Researcher: The target is a DUF3224 domain-containing protein: MESKFTITRWDETATGEFDRVQVGKAFTGVLEGTSTAELTTCQPVEGSAGYVAIEKFEGRLDGREGTFVFQHAATISPAGPAFYGVIIPDSGTGELTGISGTVKMEHELITLDYTLD

The starting binder is a nanobody: EVQLVESGGGVVQPGGSLRLSCAASGFTYKGSFWYWYRQAAGIERELIASIDPLFFTDYADSVKGRFTISRDNSENTMYLQMNSLRAEDTGLYYCVKRDPNADPDEDEEDYIHWGQGTLVTVSS

Folding the sequences together gives this model.
Amino acid sequence: MESKFTITRWDETATGEFDRVQVGKAFTGVLEGTSTAELTTCQPVEGSAGYVAIEKFEGRLDGREGTFVFQHAATISPAGPAFYGVIIPDSGTGELTGISGTVKMEHELITLDYTLD
Amino acid sequence: EVQLVESGGGVVQPGGSLRLSCAASGFTYKGSFWYWYRQAAGIERELIASIDPLFFTDYADSVKGRFTISRDNSENTMYLQMNSLRAEDTGLYYCVKRDPNADPDEDEEDYIHWGQGTLVTVSS
């Protein structure tokens, strides 16, 4: 399942060897709502970067209202991207209680493969 | 107030290479999305490459494998490396930067910025 998103907030809270950023997003599609993410990022050279994130979604997923939290990370290089993302166990609330699955964050796109207990 | 300045355009033979740059001036966010568009005579503007704040990229099929977008946040600059150029790549190349927008009532010109374009001509 796929949803589009835009960045609504990009607040750098610390900079140095690693940047720390609070990110706000707005989602349309199967996800309808907003999220806030805490990121740690690094770009050592042009064309190569990586990040780790914890992100909380609030809104609706396939018409079910609630929240859930997921962790995700990626590396980007000339060899191409590598992705990781999973829904944190027991993070679902409301109609999303019992949600589990995987998450892939890409350019303006989230791909979600989830189940509900 | 954000200004975008493209450079690196020019005349090149088929099979050649060019590297375009787009530098942003004024206060800018690292959380912006950047895009390259191009426009050939008599054709609608085409999105050819994009790079997001986490460095994910996307490309039009017509340029995949030949063009590479990149960004350097410390320099507030985006690049387009164009290899194996063809006659059909001739056109005006525009840099676009989309800043984070928390205000849904805000006009596009307040958070989407366009450069003036740099001309690429591929001819023998």

Where do they meet?

Modeller: On target strands carrying I7, W10, Y51 and I76, and loops carrying E46 and H107. All structures and binding effects here are computed predictions, not experimental measurements. Numbering runs sequentially along each chain, without an antibody scheme. Each variant is built on and compared with the reference, the best design so far.

Researcher: What does F55G/N101L do?

Modeller: In CDR2, F55 rests against target Q43, A49 and I76; in CDR3, N101 pairs backbones with target I7. Predicted stability is about unchanged, so the reference stays. Glycine only grazes target Q43, while leucine keeps the backbone hydrogen bond, which needs no particular side chain.

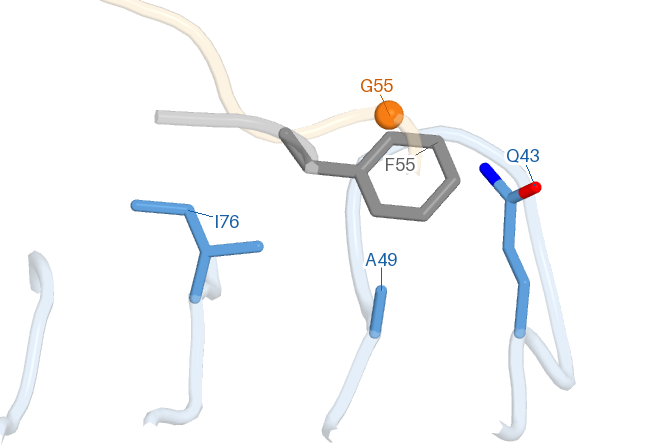
F55G beside target Q43, A49 and I76, with the old side chain gray, the new residue orange and the target's residues blue. In every panel, a dashed line is a polar contact in that particular model; the text goes by what most predictions agree on, which may be fewer bonds.

Researcher: And D52I/P104L?

Modeller: D52 lies against target H107, and P104 has no lasting contact. The pair is predicted to stabilize the complex and joins the reference. I52 still meets H107, L104 stays free, and binder F33 gains target W10. A nonpolar side chain may suit the histidine ring, though neither edit is tested alone.

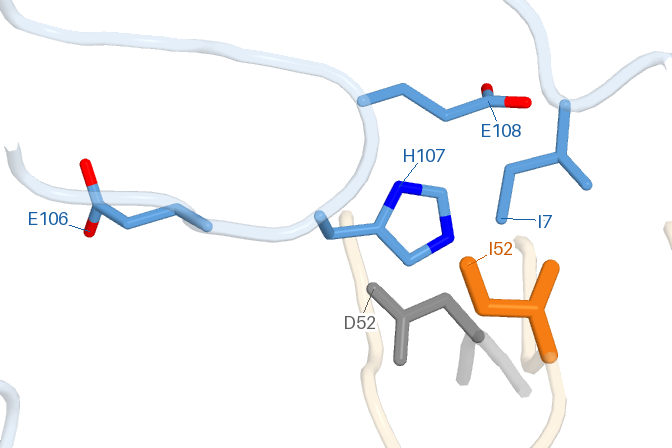
D52I near target I7, H107 and E108.

Researcher: What about T28K/F55Y/N101P?

Modeller: T28 in CDR1 has no steady partner. F55 now lines target residues E46 to A49, and N101 hydrogen-bonds to target D11 and the W10 backbone. These edits are predicted to destabilize the complex greatly, leaving no reliable binding geometry. Losing asparagine's hydrogen-bonding amide may contribute.

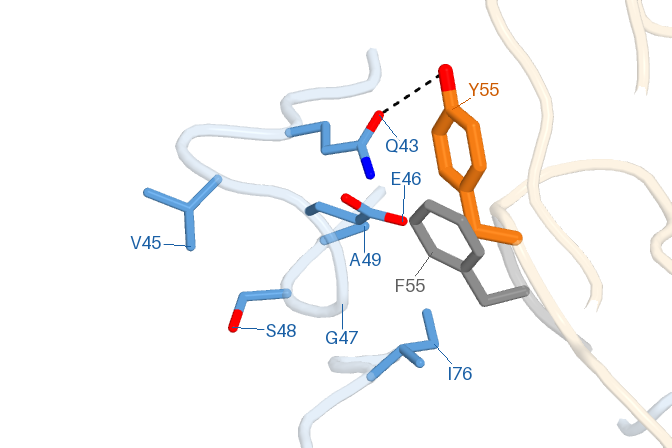
F55Y beside target E46, G47, S48 and A49.

Researcher: How does L54N/P100L fare?

Modeller: L54 nestles among target W10, T41, Q43, A49 and Y51, and P100 also touches W10. Strong destabilization is predicted, and the binder cannot be placed with confidence. A polar amide probably suits that partly aromatic patch poorly, although losing proline's rigidity could also matter.

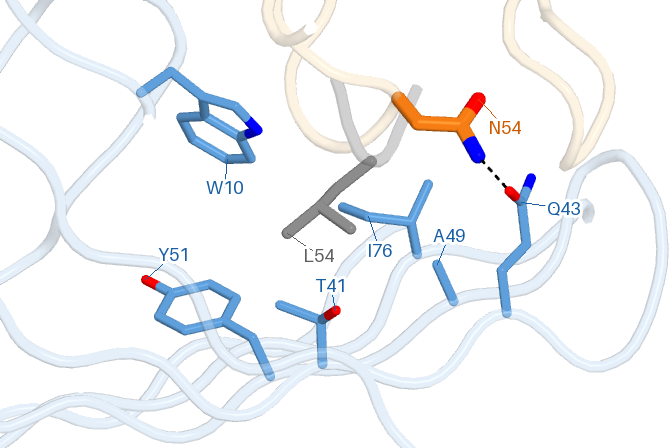
L54N among target W10, T41, A49 and Y51.

Researcher: And F55Y/E109D/I112L?

Modeller: F55 lies along target E46 to A49, while E109 and I112 in CDR3 lack steady contacts. This variant is predicted to stabilize the complex and becomes the reference. Y55 covers target E46, G47 and S48, and binder L104 reaches target T6 and T8. Tyrosine's hydroxyl may suit the polar loop. Its contribution is not isolated, but F55Y alone seems unlikely to explain the T28K/F55Y/N101P result.

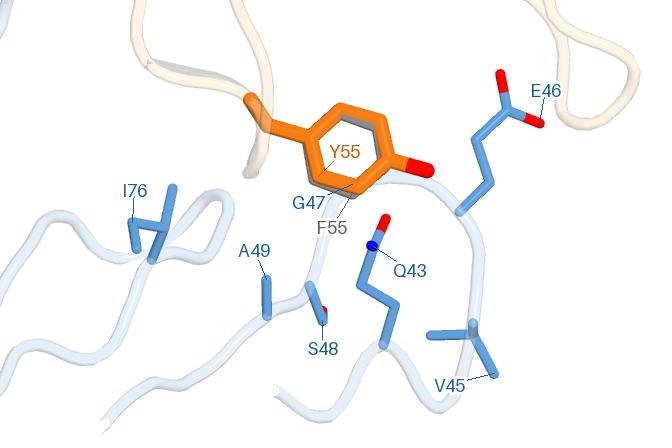
F55Y with target E46, G47 and S48.

Researcher: What happens with L54W/P100H/N101Y?

Modeller: L54 occupies the patch by target W10 and Y51. P100 touches target W10 and pairs backbones with target R9, and N101 bonds to the W10 backbone. The complex is predicted to be severely destabilized, with no dependable pose. Tryptophan may be too bulky, or the CDR3 edits may disrupt those bonds.

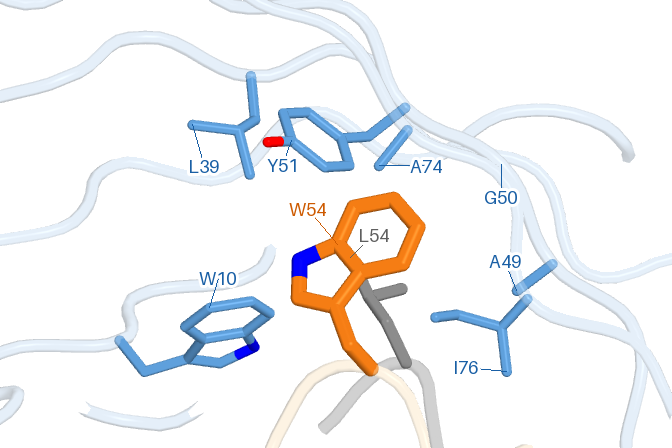
L54W among target W10, L39, Y51 and I76.

Researcher: And Y55I/N101Y/L104Q?

Modeller: Y55 contacts the target's E46 loop, N101 its W10 backbone, and L104 its T6 and T8. Together the edits are predicted to destabilize the complex sharply. No trustworthy arrangement emerges, and with all these contact points altered, the cause cannot be assigned.

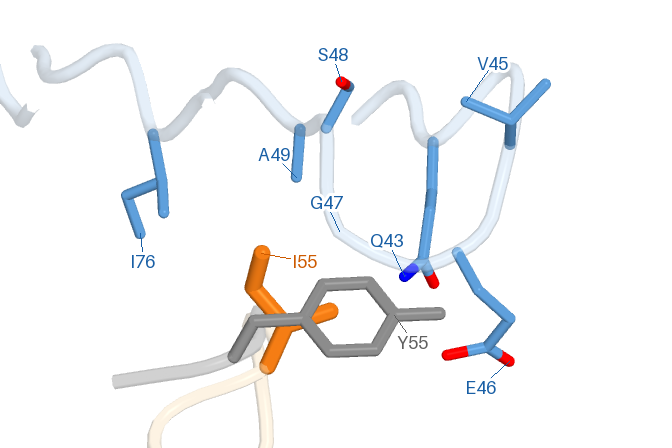
Y55I beside target E46, G47 and S48.

Researcher: What does T57N/D58H do?

Modeller: In CDR2, T57 brushes target H107 and D58 rests against it. The prediction is a large destabilization. Neither replacement holds a contact, binder Y55 trades target E46 for target E106 and H107, and binder L54 loses target Q43 and A49. This suggests CDR2 sits differently.

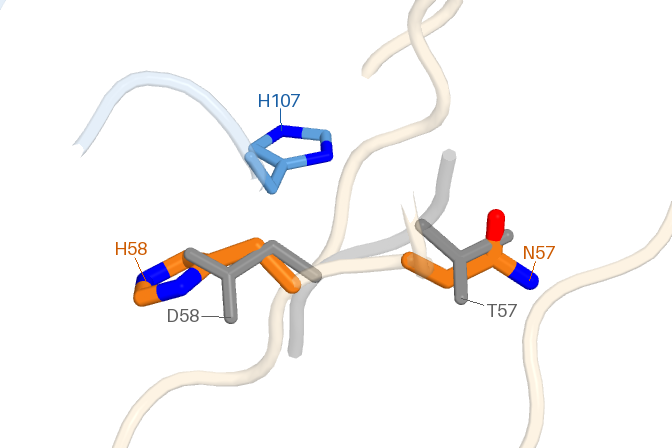
T57N/D58H near target H107.

Researcher: How about W34M/A102P/E106L?

Modeller: Binder W34 and E106 have no steady target contact, and A102 only skims target T8. The combination is predicted to stabilize the complex and is carried forward. P102 now sits against T8, while M34 and L106 remain off the interface. Framework N73 and S74 gain backbone hydrogen bonds to target E46. Proline may stiffen CDR3 usefully, but the other edits could act indirectly.

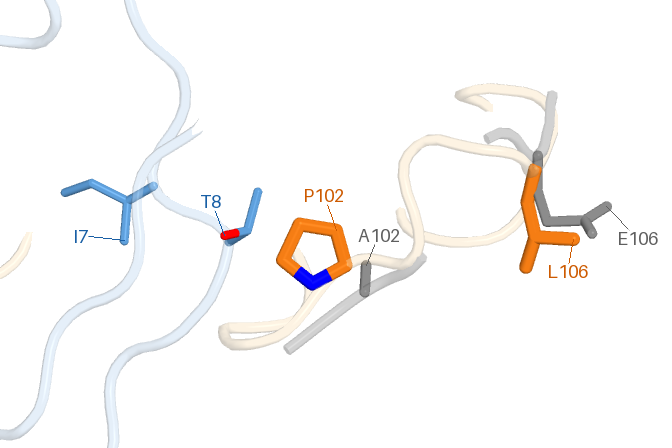
A102P/E106L with target I7 and T8.

Researcher: And I52S/Y55G/F56R?

Modeller: I52 touches target H107, Y55 lines the target's E46 loop and bonds to its G47 backbone, and F56 meets target Y51, I76, F83 and H107. This set is predicted to destabilize the complex heavily, leaving its geometry uncertain. It removes nonpolar surface and brings charge to a largely hydrophobic patch, both plausible costs.

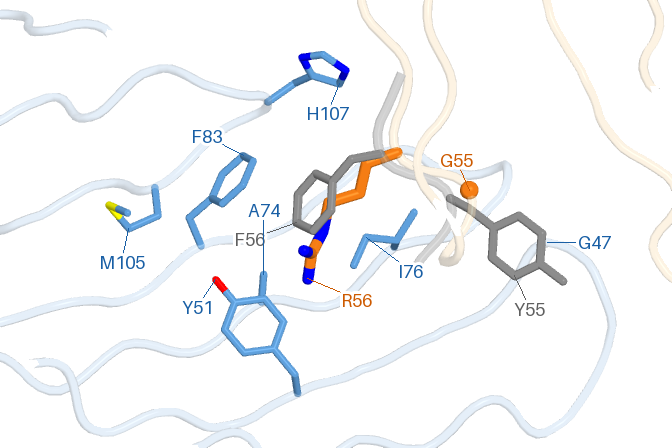
Y55G/F56R, overlaid on the earlier design's pose, with target G47, Y51, I76 and F83.

Researcher: What does Y55G/N101L do in this reference?

Modeller: Y55 holds the target loop around G47, and N101 bonds to target W10 and D11. Here the pair is predicted to destabilize the complex greatly. G55 scarcely reaches target I76, and L101 exchanges its hydrogen bonds for contact with target T6. The same residues made little difference in the starting design, so the cost probably reflects interactions formed since.

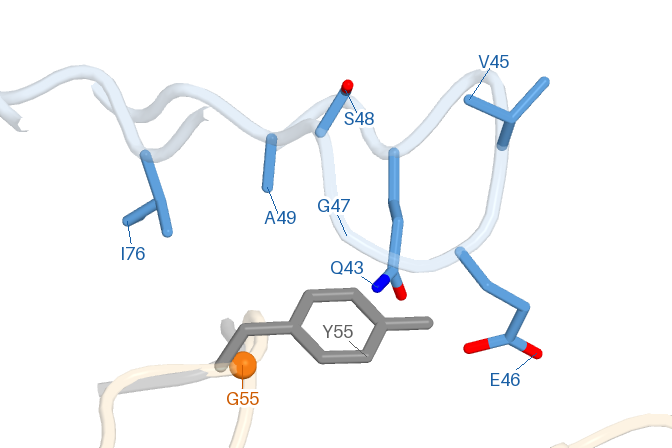
Y55G beside target E46, G47, S48 and I76.

Researcher: And S50Q/F56T?

Modeller: S50 grazes target H107, while F56 lies among target Y51, I76, F83 and H107. A major destabilization is predicted. Q50 still only grazes H107, and T56 retains just a faint touch on I76. Threonine is probably too small to replace the ring.

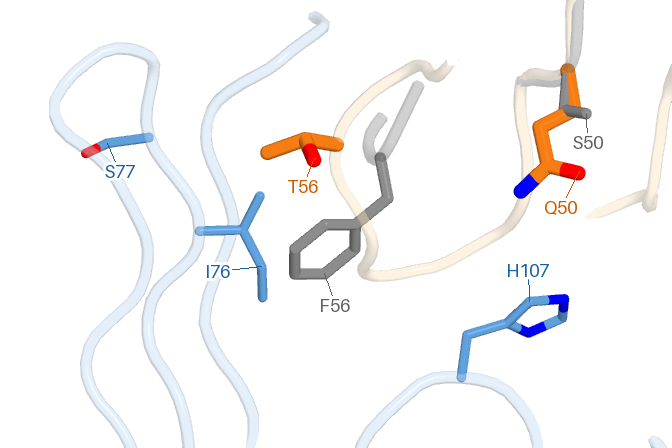
S50Q/F56T near target I76, S77 and H107, with the old binder overlaid on the new pose.

Researcher: What about G31S/D58H/R98Y?

Modeller: G31 in CDR1 brushes target W10, D58 meets target H107, and R98 in CDR3 bonds to the target's I7 backbone. The variant is predicted to destabilize the complex. Those contacts persist, so they do not explain it. Elsewhere, binder N101 loses its hydrogen bonds and P102 loses its packing against target T8, suggesting a CDR3 shift.

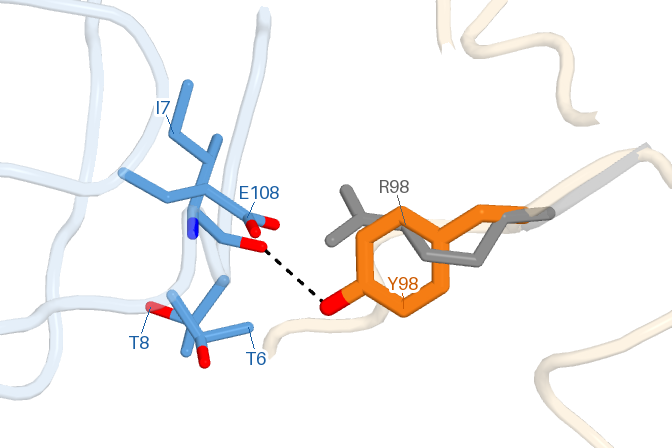
R98Y near target T6, I7, T8 and E108.

Researcher: And I52L/L54E/D58G?

Modeller: I52 and D58 both touch target H107, and L54 sits by target W10 and Y51. The edits are predicted to destabilize the complex severely, and no credible pose remains. Burying glutamate's charge is a plausible cause, though not separable from the other edits.

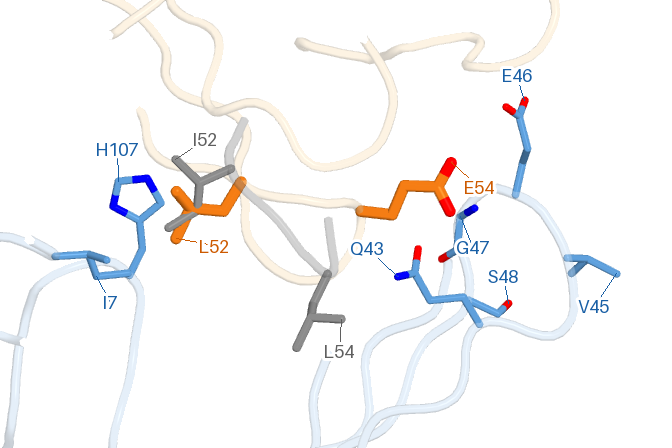
I52L/L54E, overlaid on the earlier design's pose, with target I7, Q43, E46 and H107.

Researcher: How does F33Y/N101D fare?

Modeller: F33 in CDR1 leans on target I7 and W10, and N101 bonds to target W10 and D11. Though chemically modest, the edits are predicted to destabilize the complex greatly, with no clear placement. The hydroxyl may not fit, and aspartate, lacking the amide's hydrogen-bond donor, could also repel D11.

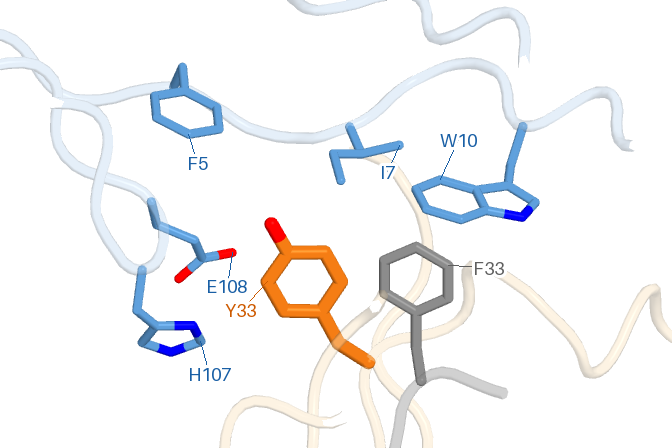
F33Y among target F5, I7, W10 and H107.

Researcher: And D58S/N101S?

Modeller: D58 rests on target H107, and N101 bonds to target W10 and D11. This pair is predicted to destabilize the complex. S58 keeps its contact, but S101 merely skims target I7 and T8. Serine may be too short to make asparagine's bonds.

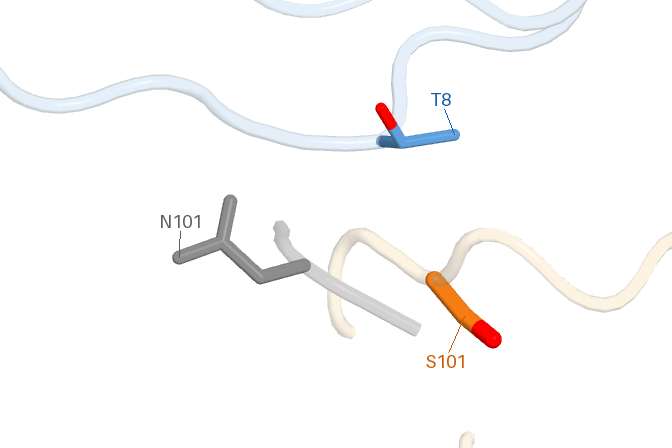
N101S near target T8, with the old binder overlaid on the new pose.

Researcher: Which design is best overall?

Modeller: The one carrying W34M/D52I/F55Y/A102P/P104L/E106L/E109D/I112L, predicted to form a far more stable complex than the start, with a confidently modelled interface. Its sequence is: EVQLVESGGGVVQPGGSLRLSCAASGFTYKGSFMYWYRQAAGIERELIASIIPLYFTDYADSVKGRFTISRDNSENTMYLQMNSLRAEDTGLYYCVKRDPNPDLDLDEDDYLHWGQGTLVTVSS

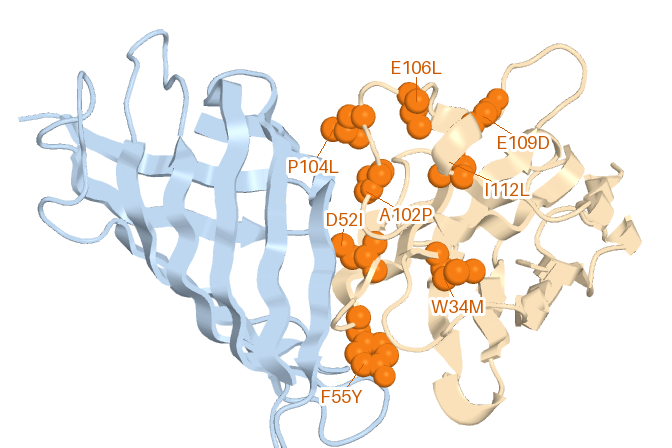
The whole final complex, with the target pale blue, the binder pale orange and side chains that differ from the start as orange spheres.

Researcher: What does this target want from a binder?

Modeller: The predictions favor a nonpolar center: binder F33 on target I7 and W10, L54 by target W10 and Y51, F56 against target Y51, I76 and F83, and I52 on target H107. Around it, they favor Y55 along the target's E46 loop, T57 and D58 retained near target H107, N101's amide bonding to target W10 and D11, and P102 and L104 over the target's T6 to T8 stretch.

They disfavor polar, charged or oversized residues at binder position 54, small polar or charged ones at 56, and replacing Y55 or N101 once their hydrogen bonds have formed. Because the edits come in groups, each single-position preference remains an inference.